# Mutations in a nanobody directed at a Pirellulaceae phosphatase

The starting design was a 125-residue nanobody, modelled with all three complementarity-determining regions (CDRs) against a phosphatase from Pirellulaceae. All structures and binding outcomes here were predicted, and none was measured.

Target sequence: MKRFFQHLYAKSIYWPSYVYNWTMIRRLKWWRWYDEIDPHVFVGAVPSRKMAVDLAESGIKGVINTCHEYEGPLDVYKEHGVEQLYLPTVDFTPPSVEDIDEGVCFIEKFVAQEKDVYVHCKAGRARSATIVLCWLMKAKDMSPEQAQVYLLEKRRQVLATLYRRPVVQAYYRRLQETAKT

Starting design: DVQLVESGGGLVQAGGSLRLSCAASGFNFRLRDMYWGRQAPGKGREWVSGIEGLSGDTAYASSVKGRFTISRDNAKNTLYLQMNNLKPEDTALYYCAKRLKFSSSGDLEDSYYYWGQGTQVTVSS

Predicted complex (target, then binder):
């Protein structure tokens, strides 16, 4: 008992400094509009018109928009030479397997050219993250579980259960069948 | 390839100033948060300051707040640390860093960041 309380007390003495530094670093990352998932691949929330200009000027050349509710600032993208793939997905529903495949192919096209791509939905937590999760499975030969962990390490706001969705499991089975042939 | 190259360190008297630079390449610098850390002799590495990508929002360790200023020049892909009113306890190897991972257990693990080679700052009394 006494050694346990001495251990807790020692941690208490250092804990305010550790917690302060940890909180400062975590605060910079705690509320994030977007995150880089892998070289050239970003996931985020829906950009405002001003943010869309900033993204384009920062080197984003491709955008995947999964918002059924918003078609995007098409005039901004056209003016800046940004290609948008529009894959409208109703909020609170997953993308179709067909939309996932189209999105993955779009990401592959830009990554192969060493060009940056921004994949978004409203909050950057589910619809867009599902497409990028599936891209990780294909591009990095990851299981759904591995891709889920990888995503969460890069963007903490991603829903933790995406890998369990039937559409993700179905896409993974297709990848495994292709690898066998 | 990601590269972070620090410069601007040196020997300075207490009360003096130095400006550190970090040249970045191999990633989209403008969109990424950047950090300064330091390691004093016989101590673990500690976080000094951070700056967000698009927003430019900054944060500082309490030991340097009011004396150090982090900034970035996105056109030059360069991160800066202006250090004023330097003290002997500021003597350390200074690194710029890019975060690779987030962790629920803590943000102090070296493996969660990509670090530059460092630049030495020595403050004489």
């Amino acid at each position: 008992m006494k050694r346990f309380f001495q251990h807790l007390y020692a941690k208490s003495i250092y804990w305010p400094s550790y917690v302060y530094n940890w909180t400062m670093i975590r605060r910079l990352k705690w509320w994030r509009w977007y995150d880089e998932i892998d070289p050239h691949v970003f996931v985020g929330a829906v950009p405002s018109r001003k943010m869309a200009v900033d993204l384009a000027e920062s080197g984003i050349k491709g955008v995947i928009n999964t918002c059924h509710e918003y078609e995007g600032p098409l005039d901004v993208y056209k003016e800046h030479g940004v290609e948008q793939l529009y894959l409208p997905t109703v909020d609170f529903t997953p993308p179709s397997v067909e939309d996932i495949d189209e999105g993955v192919c779009f990401i592959e096209k830009f990554v192969a050219q060493e060009k940056d791509v921004y994949v978004h939905c409203k909050a950057g937590r589910a619809r867009s993250a599902t497409i990028v999760l599936c891209w990780l499975m294909k591009a990095k030969d990851m299981s759904p579980e591995q891709a889920q962990v990888y995503l969460l390490e890069k963007r903490r706001q991603v829903l933790a259960t995406l890998y369990r969705r039937p559409v993700v499991q179905a896409y993974y089975r297709r990848l495994q069948e292709t690898a066998k042939t | 390839d990601v590269q972070l190259v620090e410069s601007g360190g040196g020997l300075v008297q207490a009360g003096g100033s130095l400006r550190l630079s970090c040249a970045a390449s191999g990633f989209n610098f403008r969109l990424r948060d950047m950090y300064w850390g330091r390691q004093a002799p016989g101590k673990g590495r500690e976080w000094v300051s951070g700056i967000e990508g698009l927003s430019g929002d900054t944060a500082y360790a309490s030991s340097v707040k009011g004396r150090f200023t982090i900034s970035r020049d996105n056109a030059k892909n360069t991160l800066y640390l202006q250090m004023n009113n330097l003290k002997p306890e500021d003597t350390a190897l200074y690194y710029c860093a890019k975060r690779l991972k987030f962790s629920s257990s803590g943000d102090l693990e070296d493996s969660y960041y990509y670090w530059g080679q460092g630049t030495q700052v020595t403050v004489s009394s």

Residues are numbered sequentially along each chain, without an antibody numbering scheme. In CDR1, L31 lay among target Y34, F42, S58 and I60, while binder R32 and D33 formed salt bridges with target E36 and R32, respectively. CDR2 rested E52 and A59 on target L28. CDR3 reached target E153 through R156, chiefly with F102.

## R30L and A59S

Following R30L and A59S, the complex showed severely impaired predicted binding. Binder R30 had hydrogen-bonded to the backbone of target E57 and leaned on S58, while binder A59 had touched target L28. The variant could not be placed reliably, and neither mutation could be blamed alone. The starting design remained the working design.

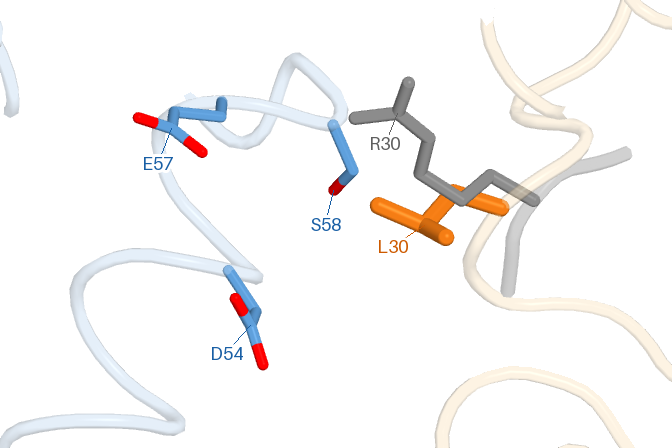
R30L is shown near target D54, E57 and S58, with the old side chain gray, the new one orange and target residues blue. Dashes in these pictures mark polar contacts in a single prediction; a bond that most other predictions lack is treated as absent in the text.

## D33I

The D33I variant was expected to bind far less tightly than the working design. Isoleucine lay against target L28 and R32 but could not keep the salt bridge to that arginine. Binder E52 took up the pairing, apparently without making up for the lost charge in CDR1.

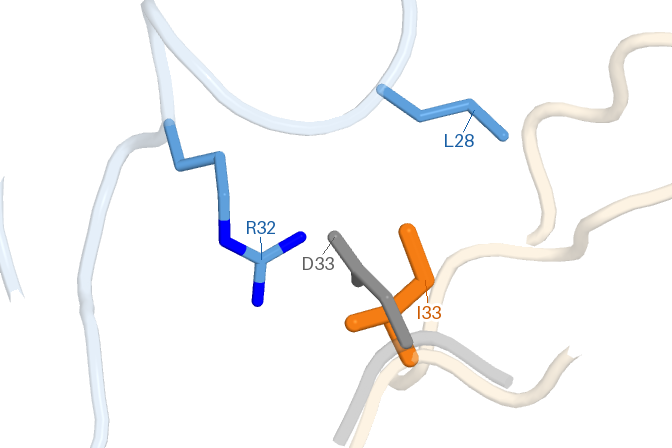
D33I is shown beside target L28 and R32.

## E52Q

Against the target, the E52Q form was predicted to perform worse than the working design. The nanobody shifted, moving this CDR2 residue from target L28 to W30 and parting binder Y35 from target L28. Because glutamine resembles glutamate in size, the charge may have helped set the orientation.

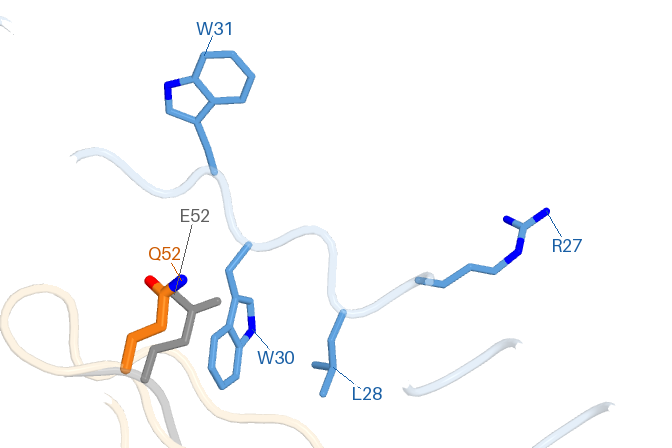
E52Q is shown with target R27, L28, W30 and W31.

## R32N

Our model estimated that R32N boosted binding. In CDR1, asparagine replaced the salt bridge to target E36 with a hydrogen bond, and binder K98 gained a salt bridge to the same glutamate. The shorter, neutral side chain plausibly made room for that lysine. R32N entered the working design.

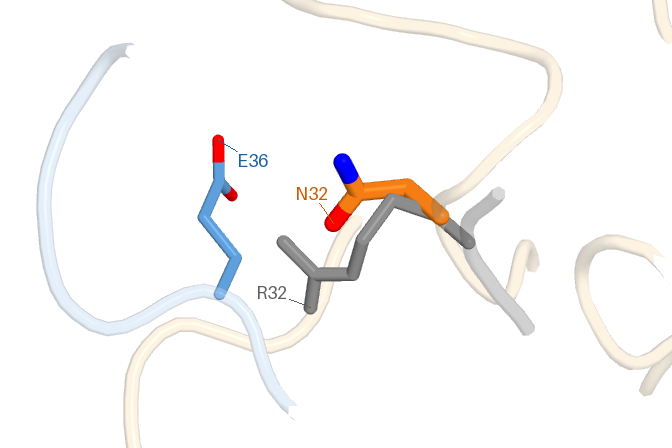
Binder mutation R32N is shown beside target E36.

## S105N

After S105N, the computed affinity was about the same. In CDR3, serine had only grazed target Y18, and asparagine found no lasting partner although the nanobody shifted. The position seemed peripheral, and serine was retained.

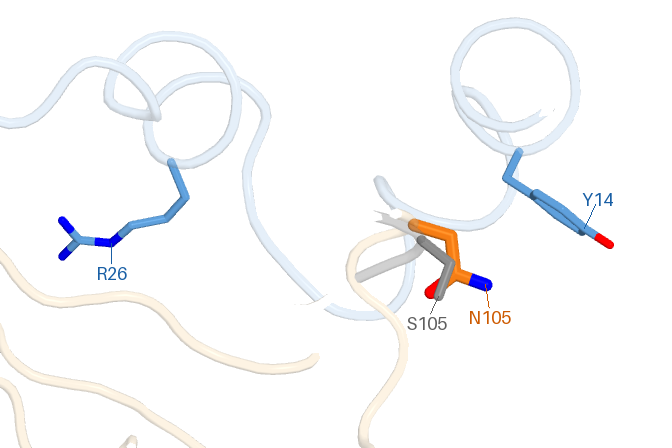
S105N is shown with target Y14 and R26.

## G53P and K101D

Following G53P and K101D, modelled binding was greatly impaired, and no dependable arrangement emerged. G53 in CDR2 had brushed target Y34, and K101 in CDR3 had rested on target E153. Proline could have strained the loop, or aspartate could have repelled the glutamate, but their effects were not separated.

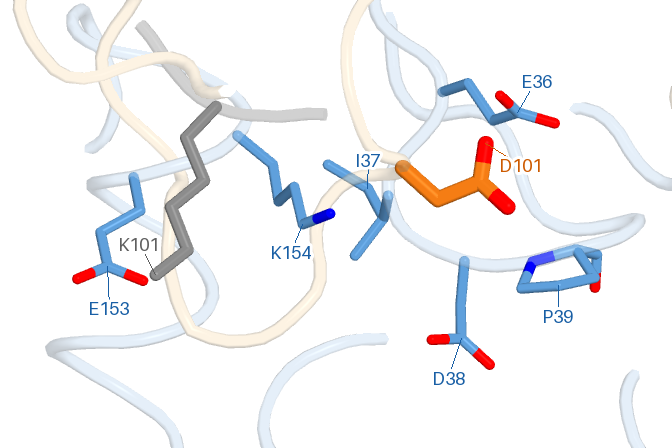
K101D is shown near target E36, E153 and K154, with the variant laid onto the earlier design's pose.

## R30E and F102W

The R30E and F102W variant was expected to bind much less tightly than the working design. By now, binder R30 formed a salt bridge with target E57, which glutamate might instead repel. Binder F102 had fitted against target K29, K154 and R156, where tryptophan would need more room. Without a trustworthy structure, both explanations remained conjecture.

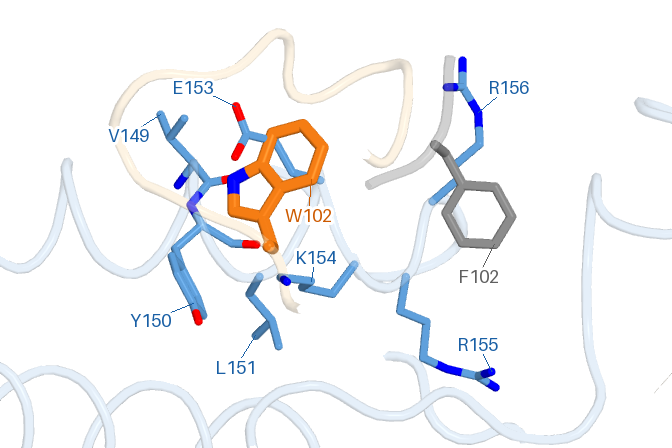
F102W is shown near target E153, K154 and R156, with the variant overlaid on the earlier design's pose.

## Y112S

The Y112S form performed better than the working design in the predictions. Neither residue at this CDR3 position held a steady target contact. Elsewhere, binder F102 gained contact with target W30, and binder A59 lost contact with target M24. The contacts did not clearly explain the gain. Y112S was carried forward.

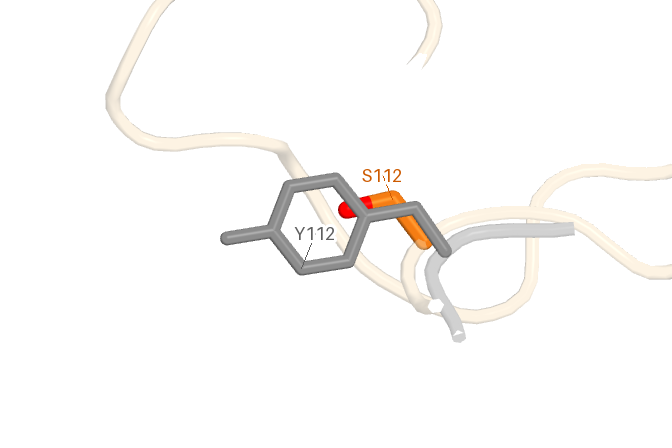
Y112S is shown with no target residue close enough to be drawn.

## R99Y

Our model estimated that R99Y diminished binding. Tyrosine removed a positive CDR3 charge near target R32 and settled against target K29, but the nanobody moved and binder F102 lost contact with target K154. That rearrangement may have cost more than relieving the repulsion gained.

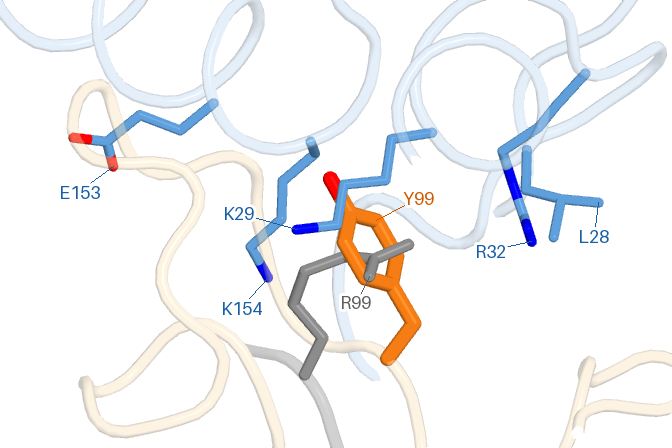
R99Y is shown with target L28, K29, R32, E153 and K154.

## T58S and F102Y

After T58S and F102Y, the predicted affinity was higher. Tyrosine kept the ring's contacts with target W30, K154 and R156 and the backbone hydrogen bond to E153, while adding a hydrogen bond to target D35. In CDR2, binder S58 skimmed target L28, whereas threonine had lacked a stable contact. The new hydrogen bond was the likelier contributor, although this pair alone could not establish that. Both mutations were kept.

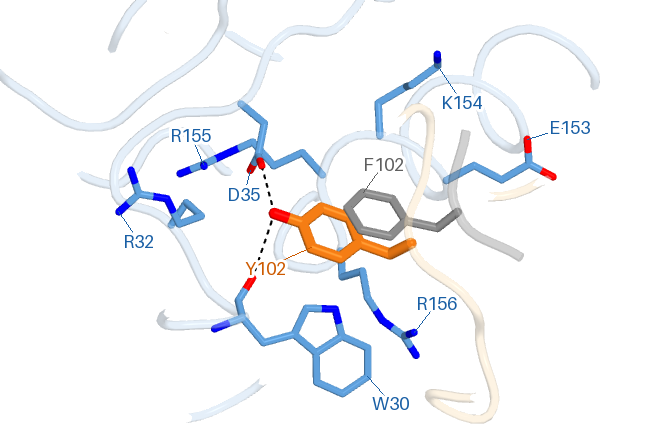
F102Y is shown among target W30, D35, E153, K154 and R156.

## Y35R and G106V

Following Y35R and G106V, the complex showed impaired binding in the model. Y35 in CDR1 had covered target L28, and G106 in CDR3 had lightly touched target W22. Neither replacement held a contact, and binder E52 also left target L28 as the nanobody shifted. Uncovering that hydrophobic leucine was a possible cause, though G106V may have contributed.

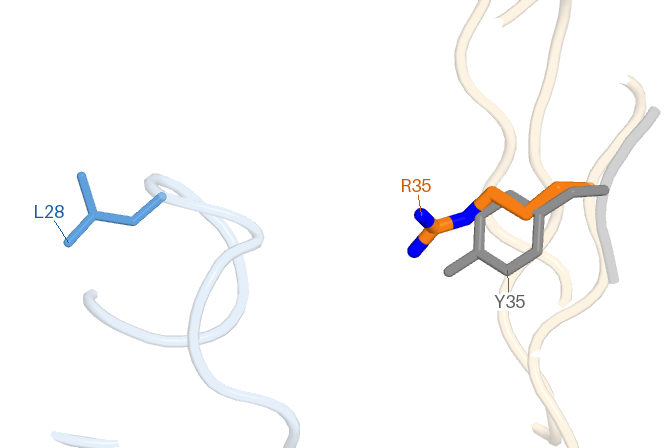
Y35R is shown with target L28.

## D57E and Y102N

The D57E and Y102N variant was expected to bind less tightly than the working design. In CDR2, the longer acid traded a salt bridge with target K29 for contact with M24. Binder N102 retained target E153 and R156 and bonded to the L152 backbone, but lost W30, D35 and K154. Binder E52 and G53 also released target R32. Either mutation could have been responsible.

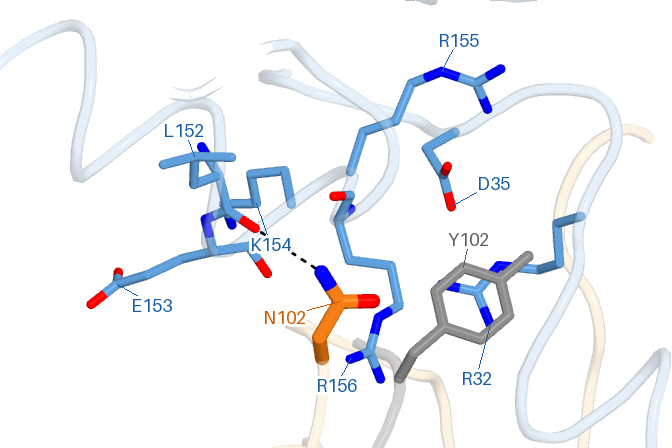
Y102N is shown near target D35, L152, E153, K154 and R156.

## S103D

The S103D form was predicted to perform on a par with the working design. This CDR3 serine had made only glancing contact with target W30 and R156. Aspartate hydrogen-bonded to R156 through its own backbone but formed no salt bridge, and it was not adopted.

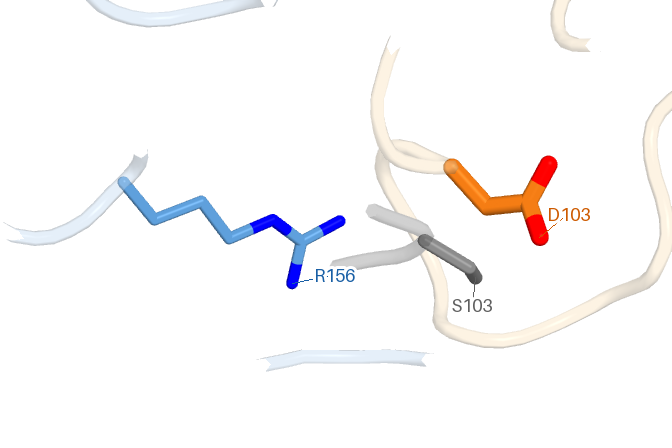
S103D is shown beside target R156.

## Y102F

Our model estimated that the reversion Y102F diminished binding. Phenylalanine preserved the contacts with target E153, K154 and R156, but exchanged W30 for K29 and lost D35. Because binder S58 stayed in place, this variant isolated the benefit of the tyrosine hydroxyl, probably exerted through its hydrogen bond to target D35.

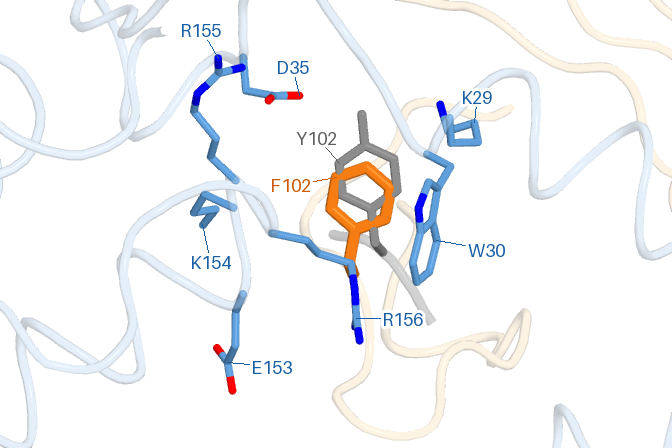
Y102F is shown with target K29, W30, D35, K154 and R156.

## R30E and D33H

After R30E and D33H, the computed affinity was far lower, and the nanobody's placement was uncertain. Binder R30 had hydrogen-bonded to target S58, and binder D33 had paired with target R32. Losing that acid would fit the D33I result, but the charge reversal at binder position 30 could also have mattered.

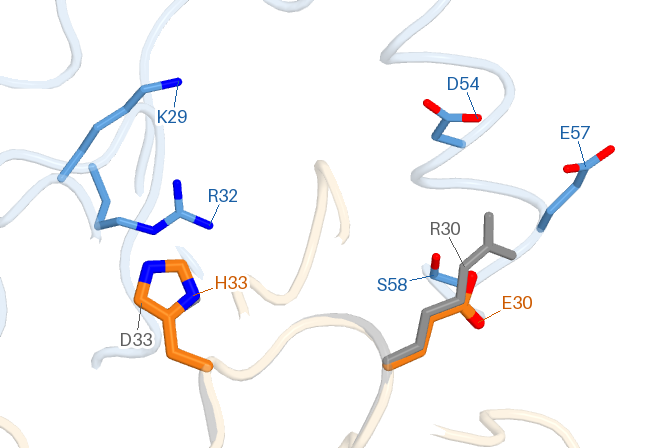
D33H and R30E are shown near target R32, E57 and S58, with the variant superimposed on the earlier design's pose.

## The design with R32N, T58S, F102Y and Y112S

The best design carried these four mutations. Its predicted binding was far better than that of the starting design, and its interface was modelled with confidence.

Final design: DVQLVESGGGLVQAGGSLRLSCAASGFNFRLNDMYWGRQAPGKGREWVSGIEGLSGDSAYASSVKGRFTISRDNAKNTLYLQMNNLKPEDTALYYCAKRLKYSSSGDLEDSSYYWGQGTQVTVSS

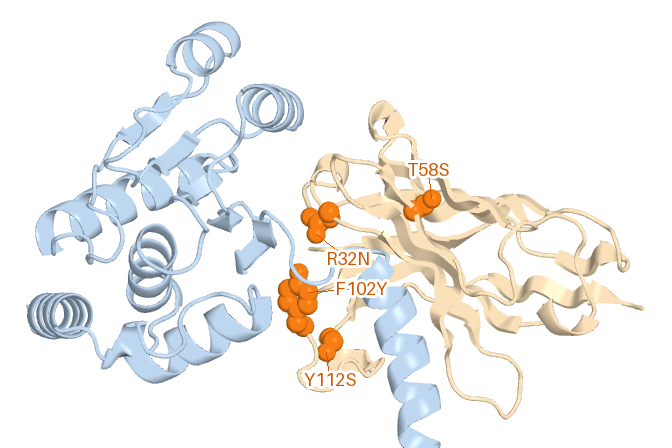
The whole final complex is shown with the target pale blue, the binder pale orange and the side chains that differ from the start as orange spheres.

The predictions favored a binder that matched the target's mixed charges, with acids at positions 33 and 52 facing target R32, D57 facing target K29, and N32 and K98 sharing target E36. Nonpolar contact came from binder L31, which was never varied, and from binder Y35 over target L28. In CDR3, they favored tyrosine at 102, whose ring lay among target W30, K154 and R156 while its hydroxyl reached D35, and serine at 112, for unclear reasons.

They disfavored removing the charge at binder position 33 or 52, placing tyrosine at 99, and dropping the hydroxyl at 102. Every variant that replaced binder R30 also fared far worse, as did G53P with K101D, so those original residues appeared safest retained, although none was mutated alone.